# Design review: a minibinder against Entamoeba thioredoxin

The target is a putative thioredoxin from Entamoeba. The site centres on its beta strands and extends onto neighbouring loops and helices.

Target sequence: MEIKEQQEFLNTISNGRTIVFYHSSSCPSCRSIEPFFDEQVKLCQNEQLQFLKVNITDFPEIAQENNIRSVPTFVSYVNGVSTKRFTGAYRDEVERMISKNIKMLNE

Starting binder, 92 residues: SEEAYVEEILEAVKNVLEDVAKGQGLKQAVADIKKVVEVVVKIVKDPKLHVEFVKKSLELLKKYRVPEHEEVFGKIEKELKEALKEVKKNAN

The predicted pose of the binder on its target:
Amino acid sequence: MEIKEQQEFLNTISNGRTIVFYHSSSCPSCRSIEPFFDEQVKLCQNEQLQFLKVNITDFPEIAQENNIRSVPTFVSYVNGVSTKRFTGAYRDEVERMISKNIKMLNE
Amino acid sequence: SEEAYVEEILEAVKNVLEDVAKGQGLKQAVADIKKVVEVVVKIVKDPKLHVEFVKKSLELLKKYRVPEHEEVFGKIEKELKEALKEVKKNAN
Repeated sequence: MEIKEQQEFLNTISNGRTIVFYHSSSCPSCRSIEPFFDEQVKLCQNEQLQFLKVNITDFPEIAQENNIRSVPTFVSYVNGVSTKRFTGAYRDEVERMISKNIKMLNE
Repeated sequence: SEEAYVEEILEAVKNVLEDVAKGQGLKQAVADIKKVVEVVVKIVKDPKLHVEFVKKSLELLKKYRVPEHEEVFGKIEKELKEALKEVKKNAN
């Protein structure tokens, strides 16, 4: 889900498990990885894992508060706390982040 | 398990400390640590795990502490030591 308001971001990450894809409009590697990320989201059948997209040009205050210095960046949040993050268009890292969250939800 | 959750949340503490050591996130570092402690205490039911979490956070502080940002590390240490007193008190 591409957020349209800062409150949507805050409400979503506050409870449960959320993966956030930080991107910008002028980011070729973001465009490269985004279709893969979208496919992984569709394949994820666990509704307890939430997914957000944040455009850092549209939401510079979110980017600053979360120390997002470059894009693409993927951050895993657990009950409002960022636990894991990586920067770069790395398909294997996206898969690992999703798998880790699913493993934790299943125990 | 609550143990697995505590280990996962310790990554958040590690991330804050690594950023501070690099000169990043200095203004919000103390608030970030306060938030992480609050989340663990709220979500994890076992008070012994609260104590373990704070003790391990203090161990991570020692590992990543560098002279360049001593003021911020000192404030984080003060916060964690105060938290340790509270979680030990509640654990009896």

The binder's first helix lies along the target's Arg17, Val78, Thr83 and Met104. Its second helix covers the target's Val81, and the loop between the helices reaches the target's Arg69. All structures and mutation effects here are computed, not measured. Each candidate is a single mutation of the baseline, the best design so far.

## Phenylalanine in place of Ile43

Ile43, on the binder's second helix, only grazes the target's Asn79. The verdict on phenylalanine is improved predicted binding, and it joins the baseline. The ring packs against Asn79, probably spanning a gap that isoleucine leaves open.

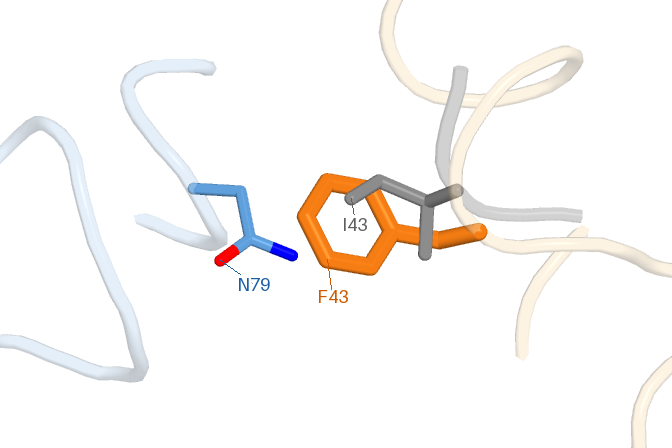
Phenylalanine (orange) in place of Ile43 (gray), with the target's Asn79 in blue. Here and below, any dashes link polar atoms that lie close in one sampled model; the text counts only contacts that most of the models share.

## Leucine in place of Val36

Val36, also on the second helix, rests on the target's Val81. Leucine is predicted to hurt binding badly and is dropped. It still meets Val81, and binder Lys35 gains contacts nearby, but the first helix loses packing on the target's Val78 and hydrogen bonds to its Thr83 and Asn67. The extra bulk seems to shift the binder.

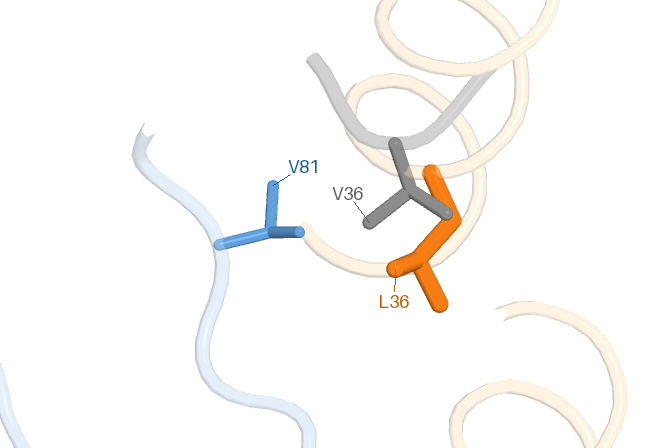
Leucine in place of Val36, beside the target's Val81.

## Alanine in place of Val36

This candidate shortens the same valine over the target's Val81. Modelled binding is improved, and alanine is carried forward. It hardly reaches Val81, but binder Ile9 now packs there, and binder Ala12 meets the target's Thr83. Together with the leucine result, this suggests that a small residue lets the first helix settle closer.

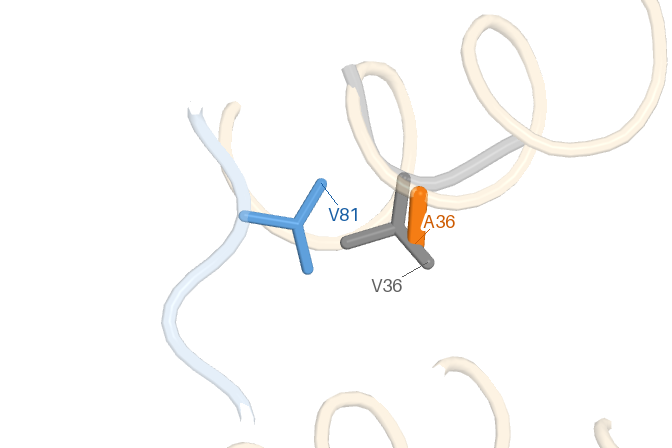
Alanine in place of Val36, beside the target's Val81.

## Methionine in place of Lys35

Lys35, on the second helix, skims the target's Asn79, Gly80 and Val81. With methionine, the binder is expected to bind about as strongly, so lysine stays. Methionine packs against Gly80 and Val81, and binder Gln24 gains a hydrogen bond to the target's Asn67, with no evident benefit.

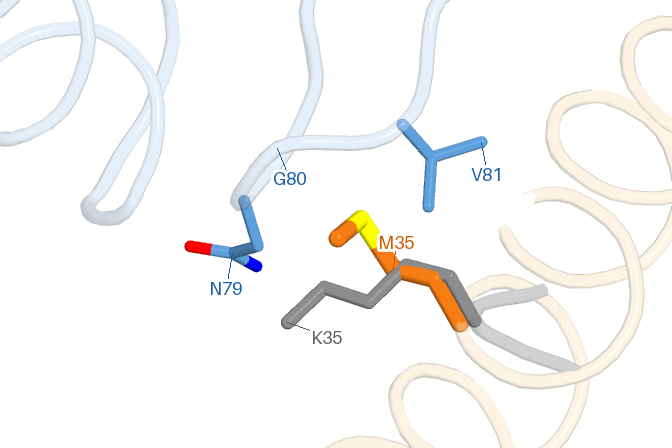
Methionine in place of Lys35, with the target's Asn79, Gly80 and Val81.

## Alanine in place of Val39

Val39, one helical turn along, lies against the target's Asn79 and Val81. The verdict on alanine is reduced predicted binding, and valine stays. Both contacts fade, and the binder also loses contacts with the target's Val78, Met104 and Glu107. Valine apparently fills space that supports the wider interface.

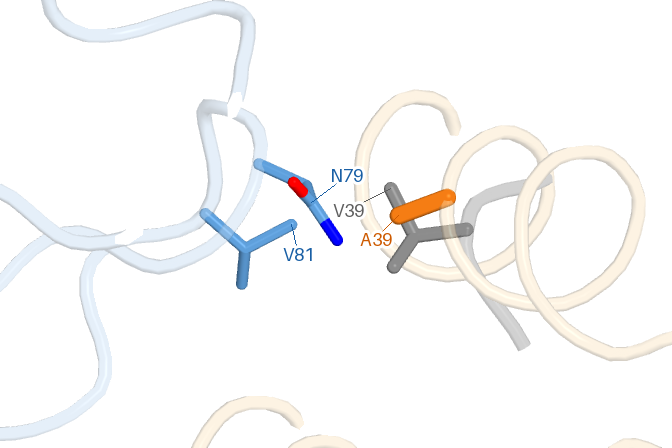
Alanine in place of Val39, with the target's Asn79 and Val81.

## Leucine in place of Ala12

Ala12, on the first helix, sits against the target's Thr83. Leucine hurts predicted binding severely and is not kept. The binder cannot be placed reliably, so its contacts are unknown. Most likely, a large side chain has no room between helix and strand.

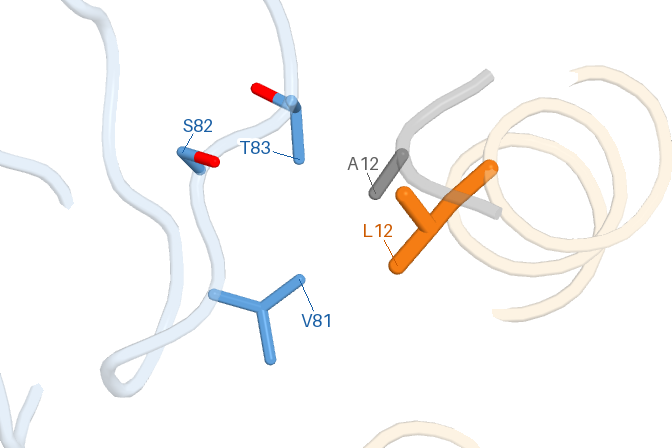
Leucine in place of Ala12, with the target's Val81, Ser82 and Thr83.

## Leucine in place of Glu8

Glu8, on the first helix, forms a salt bridge with the target's Arg17 and touches its Thr83. Computed binding with leucine is greatly impaired, and the baseline stands. Leucine packs against the target's Val78, Thr83 and Met104, but the salt bridge goes, as do contacts from binder Ser1, Ala4 and Ile9. Nonpolar packing seems a poor substitute for the charge pair.

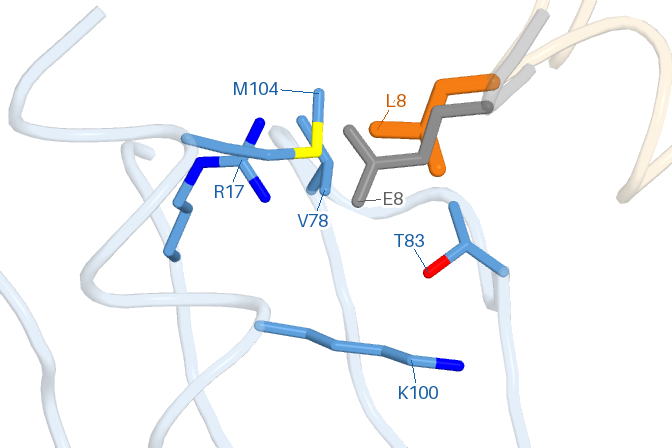
Leucine in place of Glu8, with target residues including Arg17, Val78, Thr83 and Met104.

## Phenylalanine in place of Ser1

Ser1, at the binder's amino terminus, hydrogen-bonds through its backbone to the target's Glu107. With phenylalanine, the binder is expected to bind less strongly, so serine stays. The new residue only brushes the target's Met104 and Glu107, and the lost hydrogen bond may account for the decline.

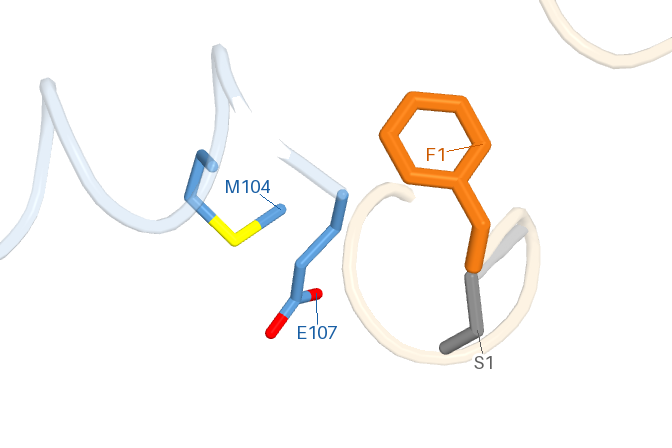
Phenylalanine in place of Ser1, with the target's Met104 and Glu107.

## Tryptophan in place of Gln24

Gln24, in the binder's connecting loop, leans on the target's Arg69. The verdict on tryptophan is essentially unchanged predicted binding, and it is not adopted. The ring also lies on Arg69, and binder Asp19 gains a salt bridge to the target's Arg85, without a net advantage.

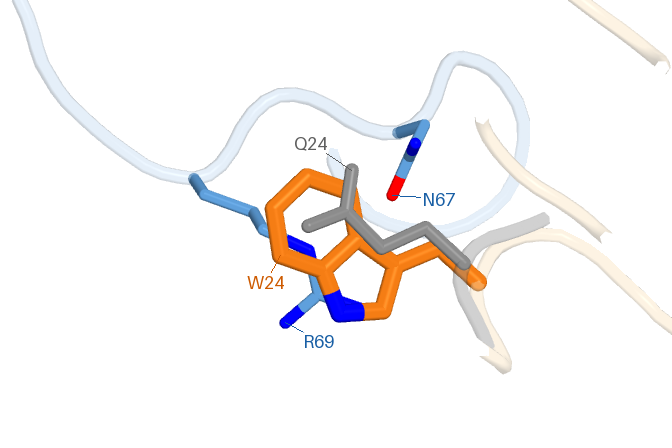
Tryptophan in place of Gln24, with the target's Asn67 and Arg69.

## Glutamate in place of Gln24

Glutamate puts a negative charge where Gln24 meets the target's Arg69. It makes little difference to modelled binding, so glutamine stays. It keeps the packing and adds a salt bridge with Arg69, which may be worth little if water competes for both charges.

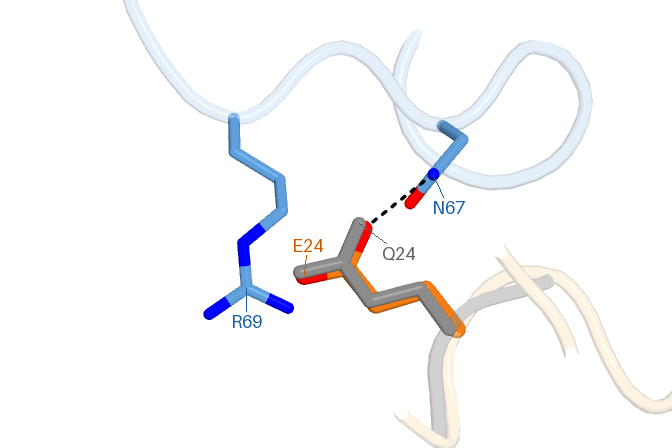
Glutamate in place of Gln24, with the target's Asn67 and Arg69.

## Tryptophan in place of Tyr5

Tyr5, on the first helix, covers the target's Val78 and hydrogen-bonds to its Asn79. Predicted binding with tryptophan is greatly impaired, and tyrosine stays. Tryptophan reaches Val78 but loses the hydrogen bond, while binder Ser1, Ala4 and Ile9 lose contacts too. The larger ring may lift this end of the helix away.

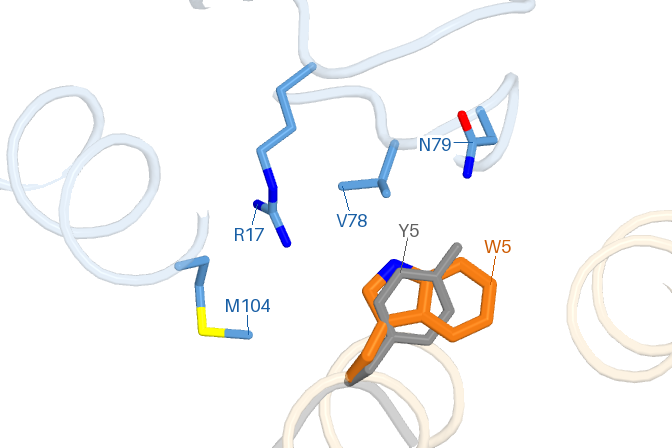
Tryptophan in place of Tyr5, with the target's Arg17, Val78, Asn79 and Met104.

## Glycine in place of Ala12

This mutation removes the methyl group that Ala12 sets against the target's Thr83. The binder is expected to bind more strongly, and glycine joins the baseline. Glycine itself only skims the target's Ser82 and Thr83. However, binder Asn15 now packs against the target's Arg85, binder Asp19 forms a salt bridge with that arginine, and binder Gln24 hydrogen-bonds to the target's Asn67. Glycine usually costs helix stability, but here it seems to allow a closer approach, consistent with leucine's poor showing.

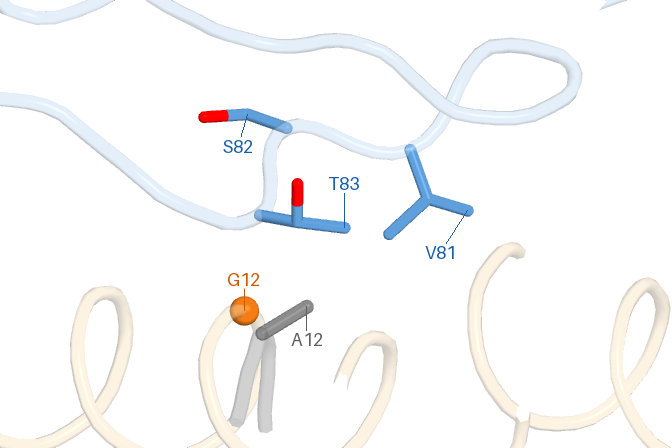
Glycine in place of Ala12, with the target's Val81, Ser82 and Thr83.

## Asparagine in place of Glu8

In this baseline, Glu8 pairs with the target's Arg17 and lies against its Lys100 and Met104. The verdict on asparagine is reduced predicted binding, so glutamate stays. The shorter, neutral side chain loses the packing and offers Arg17 only a hydrogen bond. A new salt bridge from binder Glu11 to the target's Lys100 apparently cannot compensate.

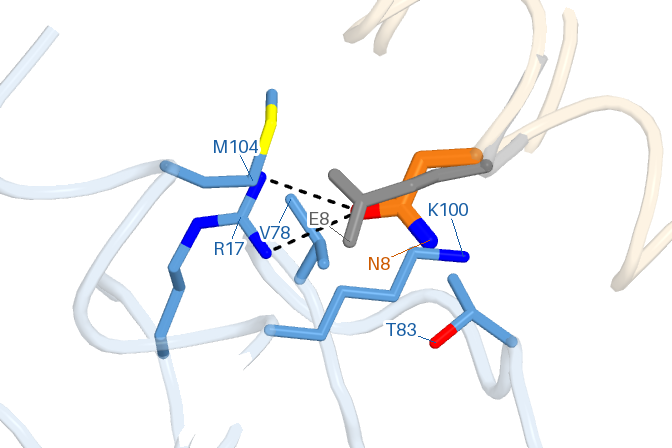
Asparagine in place of Glu8, with target residues including Arg17, Lys100 and Met104.

## Methionine in place of Glu8

Methionine has similar reach to Glu8, without the charge that pairs with the target's Arg17. It hurts computed binding badly and is dropped. Packing on the target's Lys100 and Met104 survives, which points to the salt bridge as the important loss. Asparagine may suffer less because it retains a polar link to Arg17.

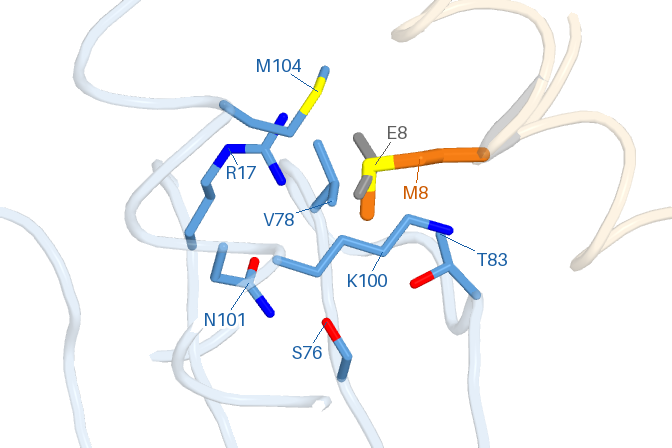
Methionine in place of Glu8, with target residues including Arg17, Lys100 and Met104.

## Threonine in place of Glu11

Glu11, on the first helix, forms a salt bridge with the target's Lys84. Predicted binding with threonine is roughly preserved, and the baseline stands. Threonine scarcely reaches the target's Thr83 and Lys84, so this charge pair appears dispensable.

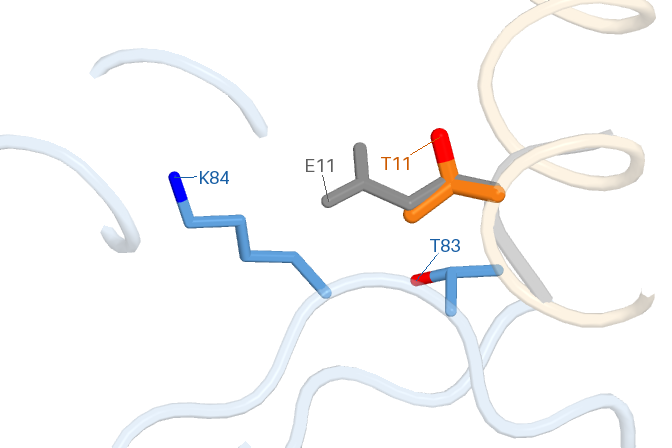
Threonine in place of Glu11, with the target's Thr83 and Lys84.

## Asparagine in place of Gln28

Gln28, early in the second helix, rests on the target's Glu65. With asparagine, the binder is expected to bind about as strongly, so glutamine stays. The shorter amide hydrogen-bonds to the backbone of Glu65, seemingly an even trade for the packing.

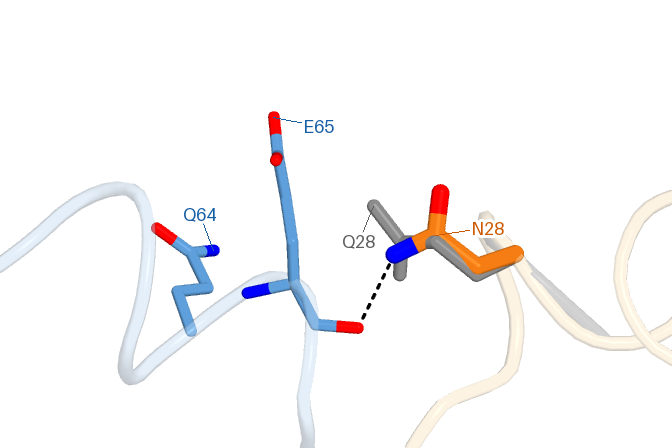
Asparagine in place of Gln28, with the target's Gln64 and Glu65.

## Lysine in place of Gln28

Lysine brings a positive charge to where Gln28 touches the target's Glu65. The verdict is little change in predicted binding, and the mutation is not kept. Lysine packs against Glu65 without forming a salt bridge, which may be why its charge adds nothing.

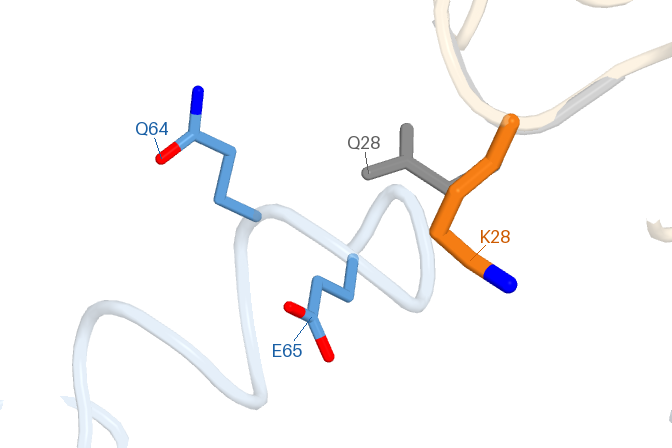
Lysine in place of Gln28, with the target's Gln64 and Glu65.

## Leucine in place of Tyr5

Leucine removes the ring and hydroxyl with which Tyr5 engages the target's Val78 and Asn79. It leaves modelled binding about the same, and tyrosine stays. Leucine only grazes the target's Arg17, Val78 and Met104. Binder Ile9 loses contact with Val78, while binder Glu8 gains packing on the target's Thr83. Since the hydrogen bond can go without a clear penalty, bulk is the likelier problem with tryptophan.

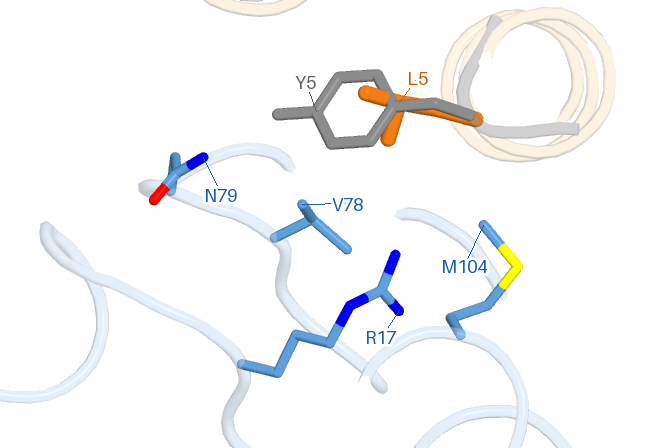
Leucine in place of Tyr5, with the target's Arg17, Val78, Asn79 and Met104.

## Methionine in place of Ala4

Ala4, near the start of the first helix, touches the target's Met104. Computed binding with methionine is about the same, so alanine stays. The longer side chain also reaches the target's Lys103, a contact perhaps too peripheral to matter.

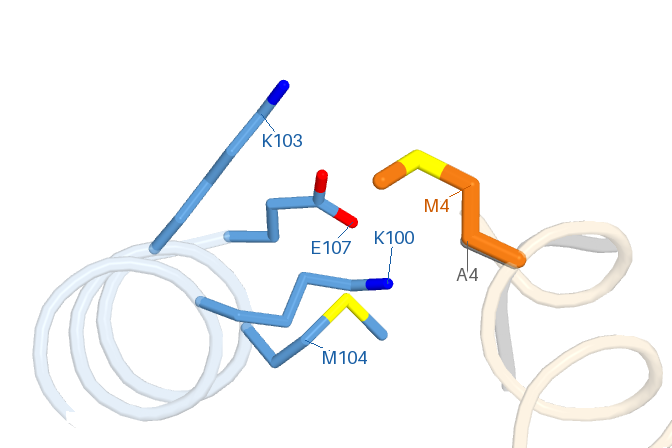
Methionine in place of Ala4, with the target's Lys100, Lys103, Met104 and Glu107.

## The resulting design

The best design carries phenylalanine in place of Ile43, alanine in place of Val36 and glycine in place of Ala12. Its predicted binding is far better than the starting binder's, and its interface is modelled with confidence.

Final sequence: SEEAYVEEILEGVKNVLEDVAKGQGLKQAVADIKKAVEVVVKFVKDPKLHVEFVKKSLELLKKYRVPEHEEVFGKIEKELKEALKEVKKNAN

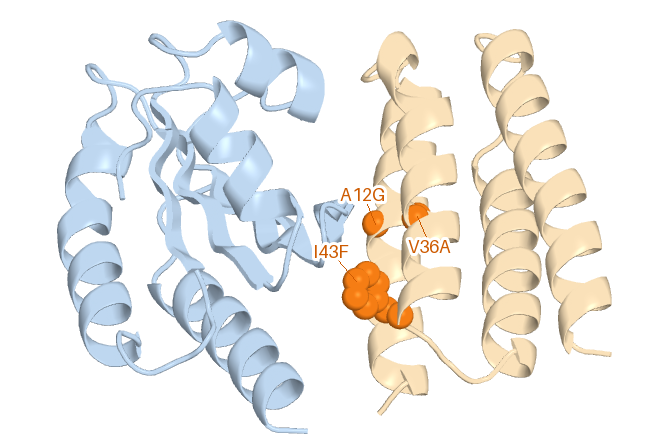
The final complex, with the target pale blue, the binder pale orange and the side chains that differ from the start as orange spheres.

## What this target wants from a binder

The predictions favor helices that sit close to the target's strand from Val81 to Arg85. That calls for small binder residues, glycine at position 12 and alanine at 36, and leucine at either is strongly disfavored. Around the target's Asn79 they favor more volume, with valine over alanine at binder position 39 and phenylalanine over isoleucine at 43.

The polar contact they favor most clearly is the salt bridge from binder Glu8 to the target's Arg17. Every neutral replacement tried weakens predicted binding, the nonpolar ones most. They also favor serine over phenylalanine at binder position 1, and tyrosine or leucine over the bulkier tryptophan at 5. Binder positions 4, 11, 24, 28 and 35 tolerate the mutations tried, but extra packing or charge pairing among them brings no predicted gain.